# Fitting a helical minibinder to a fungal cutinase

How does a small protein grip a surface where greasy side chains lie among exposed backbone and acidic groups? This site on the cutinase of Blumeria hordei poses that problem: covering hydrocarbon is favorable, but taking water from polar atoms is costly unless they find new partners.

Target sequence: APVTNVNFTSIQVSSMQHIAAINKASFFSPTALPANATENGLTGSCKPIILIFAKGTGENGNVGDGSSPGPAWFSELRNAIGEDKIAVQGVQYEADVFGYLVGGDPEGSQNYLTITNQAVTQCPNSKIVIGGYSQGAQITHNAAQLYSPLVTSRIAAVVLFGDPYTDKPVGQVSPSSVLEICHDGDIICTGSGGPDPHLTYSKNATCAAKFVLDRI

Starting binder, 75 residues: MKLSEEELKKYADAIIEAVDNGDNEKAIKHADDFIAQGGSIETKLKLVELFLEHEKETKKNNEFLFLLMVKILKN

In silico complex, binder last:
């Protein structure tokens, strides 16, 4: 079971069914993704670095905006190596509470895997960086557990922010290629504390970028 | 302790109002007061349902409210 998540078996069946029904009727599906929170770099030319990223619960677009660590991290990388050296691809999924509670949205996890396989096939000479924030980190783990040895061998670095599965390996990726950023008191990745530390990971963008630069 | 539906709604309204006003410290205080009641998992899930219904009515996802839901469910 996930180290930091609510255990699914500890929740009453009738209440879980009601929560699932509320999510199913939700108006939270965007009709179009906002440009400032959306990255579709795999639709363009291959670049030396492909970065695949999954946003957290409740974030816009496919990579988040505002205080999300994704865009801040991508900005630091682009500043360091040039926009023409990196393609960023967000993982589109319904990032809702139910997905978090079940250990990461299943469809989002499958989308992450599909996008990674596409990157490996489409761009055979690129190095692949993967990451995620909050529930996005859950689905990064879920996808990585299903990577083939070939796909795993292409992963140059993993960066996970506020990761509910902080203590779990990222598939078969070497631990030396994985950076887990979990702030003290972040209820999501430490299992105790509160919400505020979970909202501070954009501050780690420079550290996250350096980790990647050392491995590419 | 078992809370009435009226008492539960008062907690939900206080938390939602604080979140909507951007008063995170007050929102956390209200959530902690609720947690101190020692309610059952069913009571906690009912509170979460009220939060989700609010987000549906306003058509707005709120990451801070999500995090409060997690705090409530884990404590």
């Amino acid at each position: 079971a996930p180290v930091t998540n609510v255990n699914f078996t500890s929740i009453q069946v009738s209440s879980m069914q009601h929560i699932a029904a509320i999510n199913k009727a939700s108006f939270f599906s965007p009709t179009a993704l906002p440009a400032n929170a959306t990255e579709n770099g795999l639709t363009g030319s291959c670049k030396p670095i492909i970065l695949i990223f999954a946003k957290g619960t409740g974030e816009n677009g496919n990579v988040g905006d505002g205080s999300s660590p994704g865009p801040a991290w991508f900005s630091e990388l682009r500043n360091a190596i040039g926009e023409d050296k990196i393609a960023v691809q967000g993982v589109q999924y319904e990032a809702d509470v139910f997905g978090y509670l079940v250990g990461g949205d299943p469809e989002g996890s499958q989308n992450y895997l599909t996008i990674t396989n596409q990157a490996v096939t489409q761009c055979p000479n690129s190095k692949i960086v993967i990451g995620g924030y909050s529930q996005g980190a859950q689905i990064t783990h879920n996808a990585a557990q299903l990577y083939s040895p070939l796909v795993t061998s292409r992963i140059a670095a993993v960066v996970l922010f506020g990761d509910p599965y902080t203590d779990k390996p990222v598939g078969q990726v070497s631990p030396s290629s994985v950076l887990e950023i979990c702030h003290d008191g972040d209820i999501i990745c430490t299992g105790s504390g509160g919400p505020d530390p979970h909202l501070t990971y954009s501050k780690n963008a420079t550290c996250a970028a350096k980790f990647v630069l050392d491995r590419i | 302790m078992k809370l009435s539906e009226e008492e539960l709604k008062k907690y939900a309204d206080a938390i939602i109002e604080a979140v909507d006003n951007g008063d995170n410290e007050k929102a956390i205080k209200h959530a902690d007061d609720f947690i101190a009641q020692g309610g059952s998992i069913e009571t906690k899930l009912k509170l979460v349902e009220l939060f989700l219904e609010h987000e549906k009515e306003t058509k707005k996802n709120n990451e801070f409210l999500f995090l409060l839901m997690v705090k409530i469910l884990k404590n």

All structures and outcomes here are computed, not measured, and real binding may differ. Each mutant of the binder is compared with the parent sequence, the best design so far.

## 1. Positions 56 and 71

What comes of changing lysine 56 to arginine and lysine 71 to tyrosine?

Predicted binding is much stronger. Arg56 trades contact with target Ala25 and Phe27 for a hydrogen bond to Asn23. Tyr71 gives up a hydrogen bond to the target's Gly193 backbone and lies against Ile187, Gly194 and Pro195, a surface that plausibly suits a flat ring. Either mutation could supply the gain, and both enter the parent sequence.

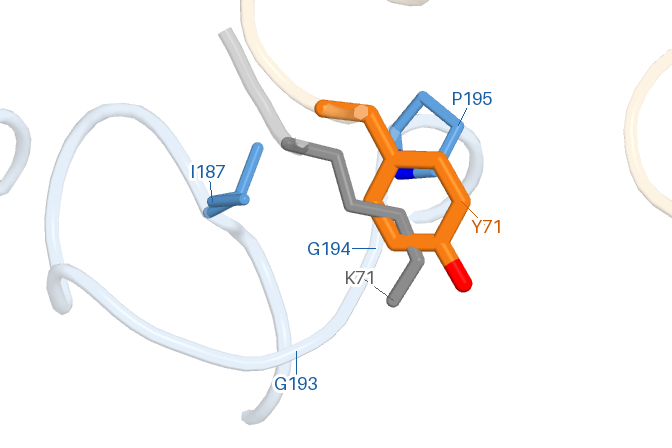
Lysine 71 to tyrosine, with the old side chain gray, the new one orange, and target Ile187, Gly193, Gly194 and Pro195 blue. These views use one predicted model apiece and draw its polar contacts as dashes; the text counts only contacts that most of the models share.

## 2. Positions 41 and 63

How does the binder respond to isoleucine 41 to methionine and glutamate 63 to leucine?

Computed binding probably goes down, so the parent sequence stays. Met41 keeps the contact with target Gln12. Leu63 removes a negative charge near target Glu59 but loses the hydrogen bond and packing with Tyr133, which may be worth more than the relief from repulsion.

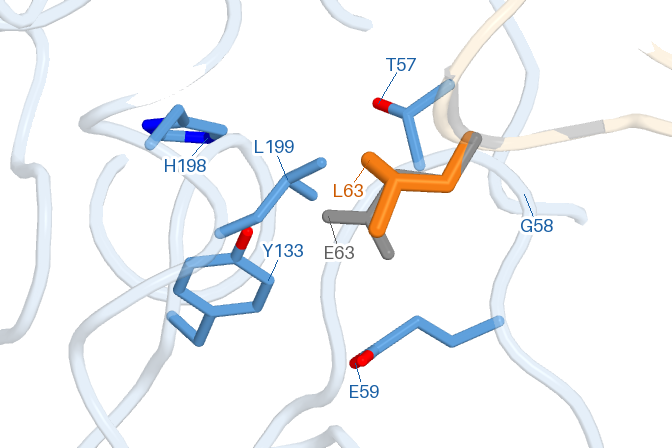
Glutamate 63 to leucine, beside target Gly58, Glu59, Tyr133 and Leu199.

## 3. Positions 56, 59, 61 and 64

What about arginine 56 to lysine, lysine 59 to glycine, asparagine 61 to aspartate and phenylalanine 64 to isoleucine?

This mutant is a poorer predicted binder and is dropped. Lys56 hydrogen-bonds to target Ser26 instead of Asn23, while Gly59 only grazes the target. Asp61 loses the hydrogen bond to target Ala95 and brings a possibly repulsive charge near Asp96. Ile64 keeps target Leu199 but loses Pro195, so several causes are plausible.

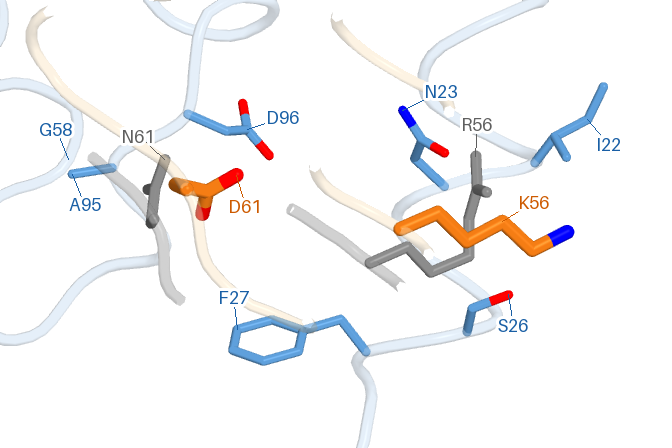
Arginine 56 to lysine and asparagine 61 to aspartate, with target Asn23, Ser26, Ala95 and Asp96.

## 4. Positions 49 and 52

What follows from glutamate 49 to tryptophan with leucine 52 to isoleucine?

Predicted binding is essentially unchanged, and neither mutation is kept. Trp49 reaches target Pro2, where glutamate has no lasting partner, and Ile52 touches target Val97 as well as Phe98. Added contact does not necessarily bring a benefit.

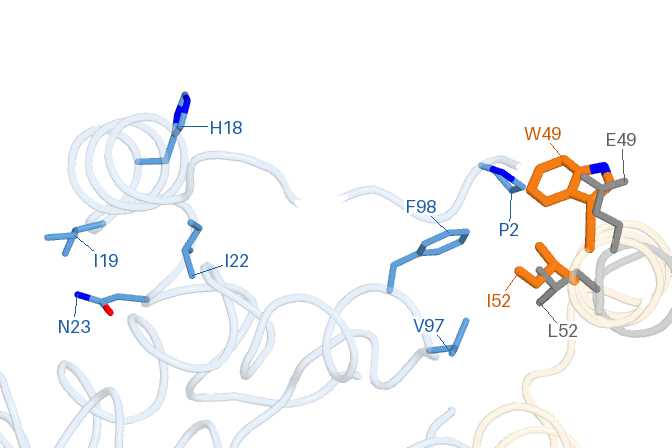
Leucine 52 to isoleucine and glutamate 49 to tryptophan, with target Pro2, Val97 and Phe98.

## 5. Positions 49 and 60

How do glutamate 49 to serine and lysine 60 to methionine fare?

Computed binding stays about level. Neither position engages the target consistently before or after, which probably explains why their charges are dispensable. The parent sequence stands.

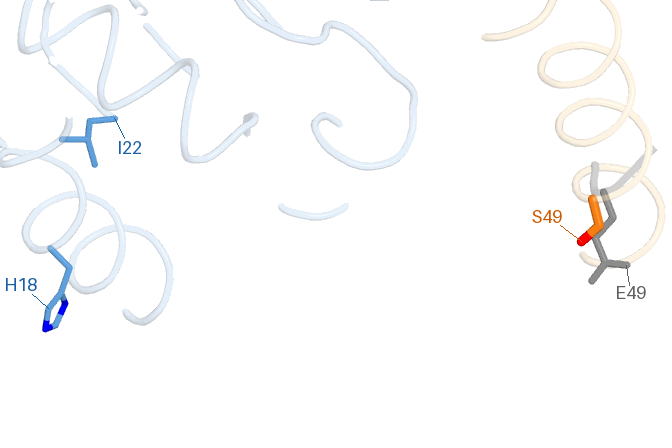
Glutamate 49 to serine, with target His18 and Ile22.

## 6. Positions 49 and 71

What happens with glutamate 49 to isoleucine and tyrosine 71 to isoleucine?

Predicted binding is greatly reduced, and the mutant, which cannot be reliably placed on the target, is discarded. Since binder position 49 tolerates other residues, the likelier cause is the loss of Tyr71. Branched isoleucine may not cover target Gly194 and Pro195 as a ring does.

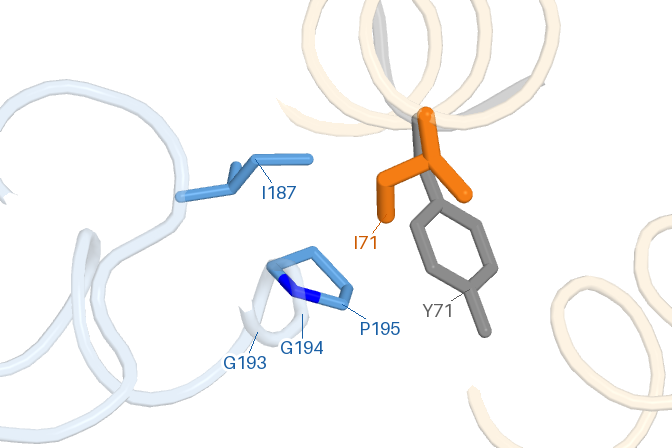
Tyrosine 71 to isoleucine, with target Ile187, Gly194 and Pro195.

## 7. Positions 59, 61 and 74

What is the effect of lysine 59 to valine, asparagine 61 to phenylalanine and lysine 74 to tryptophan?

Computed binding goes down sharply. In the parent sequence, which is retained, Lys59 brushes target Phe28, Asn61 hydrogen-bonds to the target's Ala95 backbone, and Lys74 rests on target Ile187. Phenylalanine cannot make that bond, and either new ring might crowd the site, but the mutant's placement is too uncertain to tell.

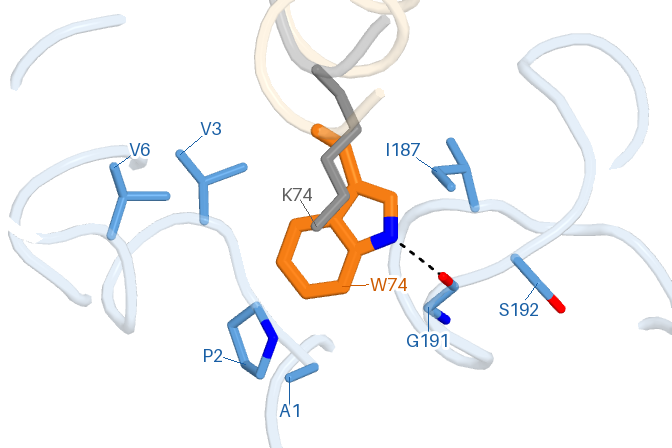
Lysine 74 to tryptophan, with target Val6 and Ile187.

## 8. Positions 24, 41, 55 and 67

Where do asparagine 24 to tryptophan, isoleucine 41 to leucine, glutamate 55 to tyrosine and leucine 67 to alanine lead?

The mutant is predicted to bind far more weakly and is set aside. Binder Trp24, Leu41 and Tyr55 meet target Leu199, Ile11 and Phe27, respectively. However, Ala67 no longer reaches target Ile188 or Leu199, and binder Glu63 loses its bond to target Tyr133. A hollow at the center probably outweighs additions around the edge.

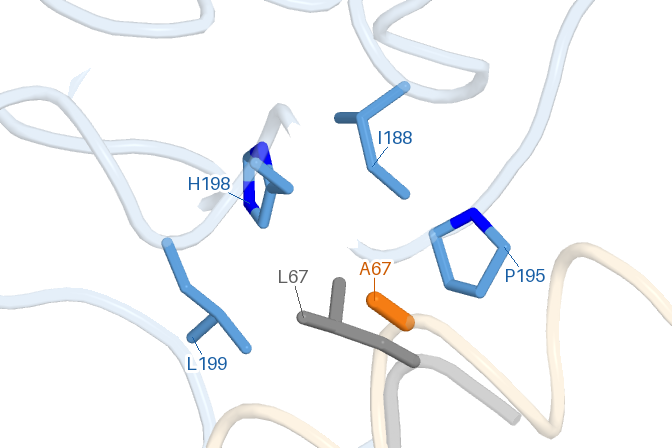
Leucine 67 to alanine, among target Ile188, Pro195, His198 and Leu199.

## 9. Positions 28 and 56

What do isoleucine 28 to phenylalanine and arginine 56 to aspartate do?

Predicted binding is much weaker, leaving the parent sequence in place. Phe28 still meets target Pro195, but Asp56 touches target Ser26 without arginine's hydrogen bond to Asn23. Binder Phe64 and Phe66 also lose target Leu199 and Ile188, respectively, suggesting that the bulkier ring or the short acid unsettles the central packing.

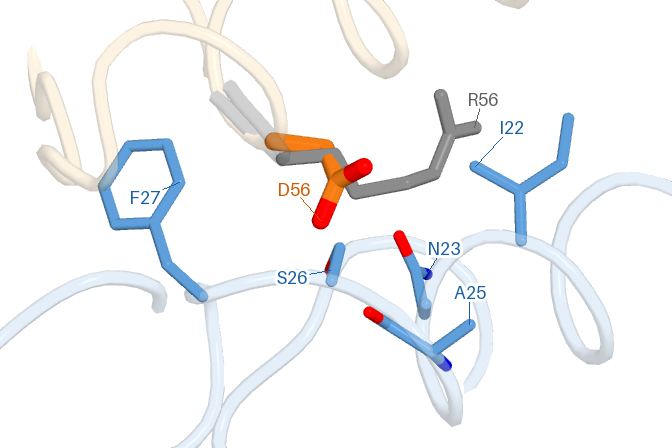
Arginine 56 to aspartate, near target Asn23 and Ser26.

## 10. Positions 24, 66 and 71

How about asparagine 24 to lysine, phenylalanine 66 to histidine and tyrosine 71 to histidine?

The result is a far poorer predicted binder with no dependable placement, and it is not kept. In the parent sequence, Asn24 is peripheral, but Phe66 nestles among target Thr57, Val97, Tyr100 and Ile188, and Tyr71 covers target Pro195. Histidine may be too small and polar for these patches.

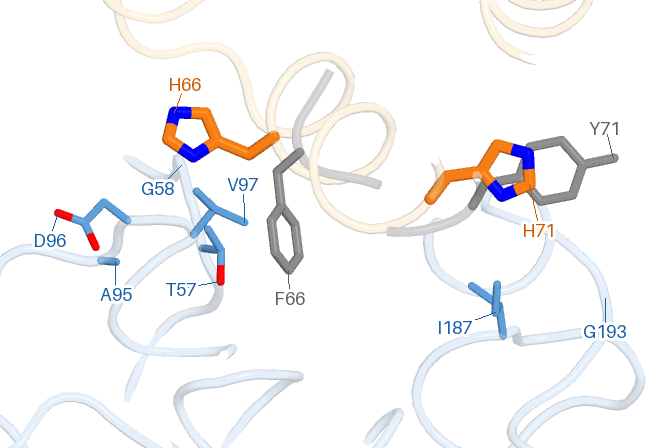
Phenylalanine 66 to histidine and tyrosine 71 to histidine, with target Thr57, Val97 and Ile187.

## 11. Positions 52, 55 and 68

What results from leucine 52 to glutamate, glutamate 55 to phenylalanine and leucine 68 to tyrosine?

Computed binding falls steeply, the arrangement of the complex becomes uncertain, and the parent sequence remains. Binder Leu52 normally leans on target Phe98, an unpromising neighbor for a charge. Binder Glu55 has no regular partner and Leu68 only skims target Pro195, though added bulk at either could also contribute.

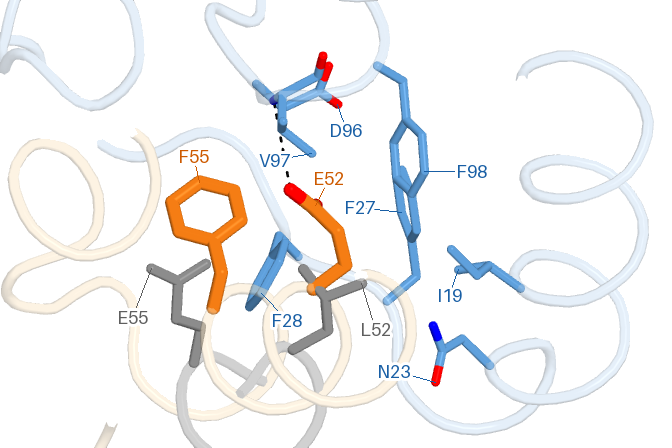
Leucine 52 to glutamate and glutamate 55 to phenylalanine, with target Ile19, Phe27 and Phe98.

## 12. Positions 41, 49 and 60

How do isoleucine 41 to glutamine, glutamate 49 to leucine and lysine 60 to phenylalanine play out?

Predicted binding is about the same, so none is adopted. Gln41 sits more loosely against target Gln12. At two previously unengaged positions, Leu49 meets target Ile19 and Phe60 grazes target Phe27. Small gains and losses may cancel.

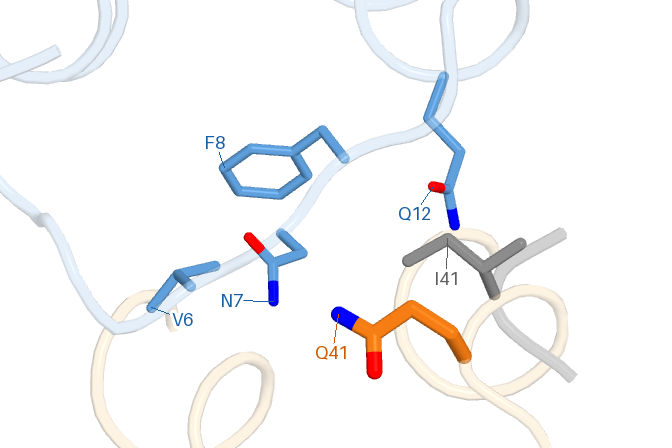
Isoleucine 41 to glutamine, near target Val6, Asn7, Phe8 and Gln12.

## 13. Positions 14, 41, 48 and 61

What happens with alanine 14 to lysine, isoleucine 41 to leucine, valine 48 to isoleucine and asparagine 61 to lysine?

This mutant is predicted to bind more tightly and becomes the parent sequence. Lys61 replaces a hydrogen bond to target backbone with a salt bridge to target Glu94, while lying along Ala95 and Asp96. The larger Ile48 newly reaches target Met16, Leu41 keeps target Gln12, and Lys14 stays unengaged. Charge pairing and fuller packing are both plausible contributors.

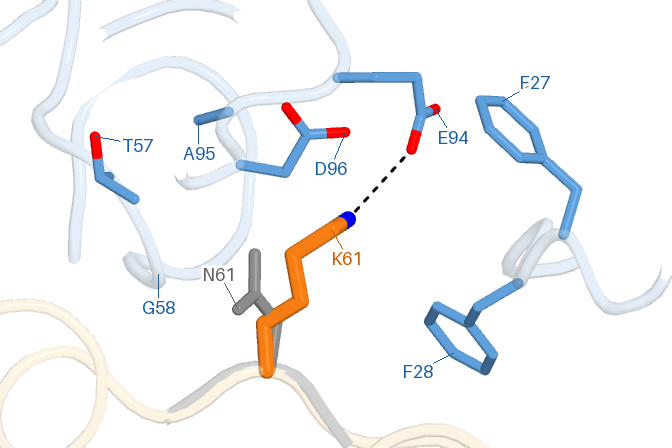
Asparagine 61 to lysine, beside target Glu94, Ala95 and Asp96.

## 14. Positions 63, 69 and 71

What comes of glutamate 63 to tyrosine, methionine 69 to valine and tyrosine 71 to aspartate?

Predicted binding is far weaker, with no trustworthy fit, and the mutant is dropped. Three interactions are at stake: Glu63 with target Tyr133, Met69 with target Val97, and Tyr71 with target Gly194 and Pro195. The result is consistent with a need for Tyr71 but does not isolate it.

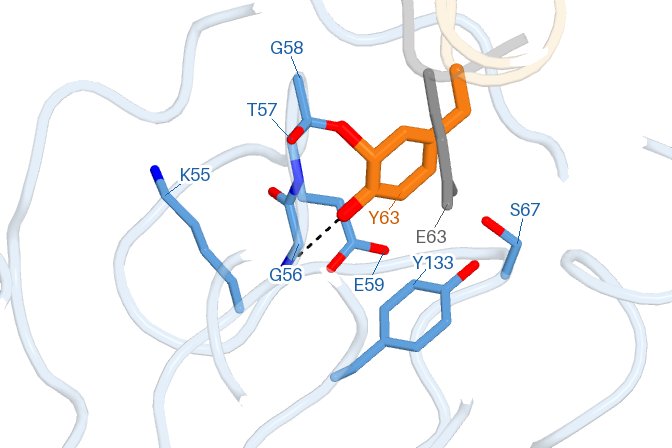
Glutamate 63 to tyrosine, with target Gly58, Glu59 and Tyr133.

## 15. Positions 4, 58 and 62

What follows from serine 4 to threonine, threonine 58 to isoleucine and asparagine 62 to serine?

Computed binding goes up, and all three mutations are kept. Binder positions 4 and 58 lack lasting target contacts before and after, and Ser62 merely brushes target Gly58, as asparagine does. The contacts do not explain the gain.

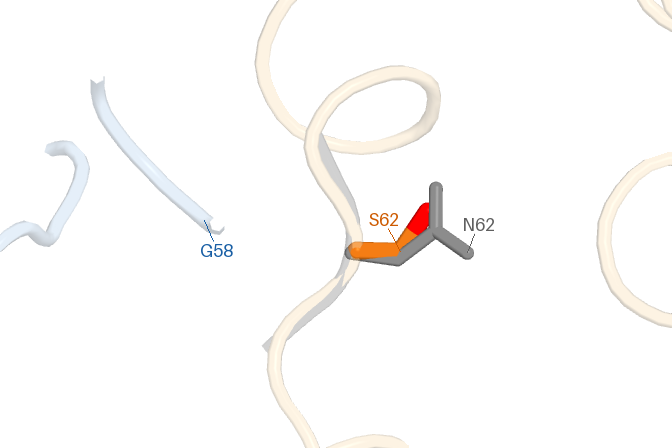
Asparagine 62 to serine, near target Gly58.

## What does this target want from a binder?

Mutant 15, which also carries the mutations of mutants 1 and 13, is the best design overall. Its interface is confidently modelled, and its predicted binding is much stronger than the starting binder's.

Final sequence: MKLTEEELKKYADKIIEAVDNGDNEKAIKHADDFIAQGGSLETKLKLIELFLEHEREIKKKSEFLFLLMVYILKN

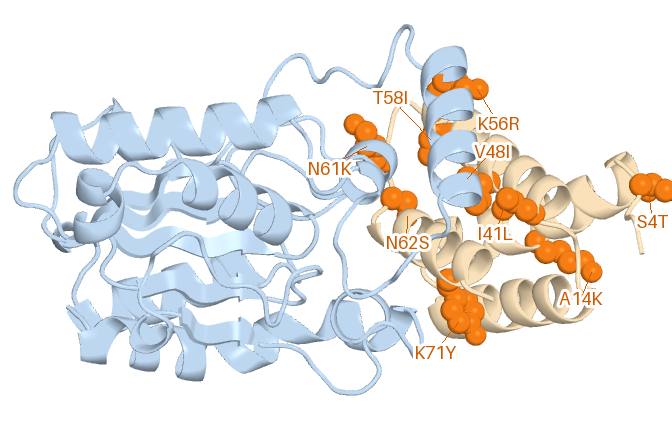
The final complex, with the target pale blue, the binder pale orange, and side chains that differ from the start as orange spheres.

The predictions favor a hydrophobic face on the binder's fourth helix: Phe66 against target Val97, Tyr100 and Ile188, Leu67 filling the space between target Ile188 and Leu199, and the Tyr71 ring over target Gly194 and Pro195. Aliphatic binder residues at 48 and 52 extend this face to target Met16 and Phe98.

Around it, they favor long polar side chains with specific partners: Arg56 for target Asn23, Lys61 for target Glu94, and probably Glu63 for target Tyr133. Binder positions 49 and 60 appear permissive.

Because the mutations come in groups, these preferences are inferences. The predictions argue against shrinking the central hydrophobic side chains or making them more polar, placing acids at binder positions 52, 56 or 61, and relying on large rings at the rim to make up for lost packing at the center.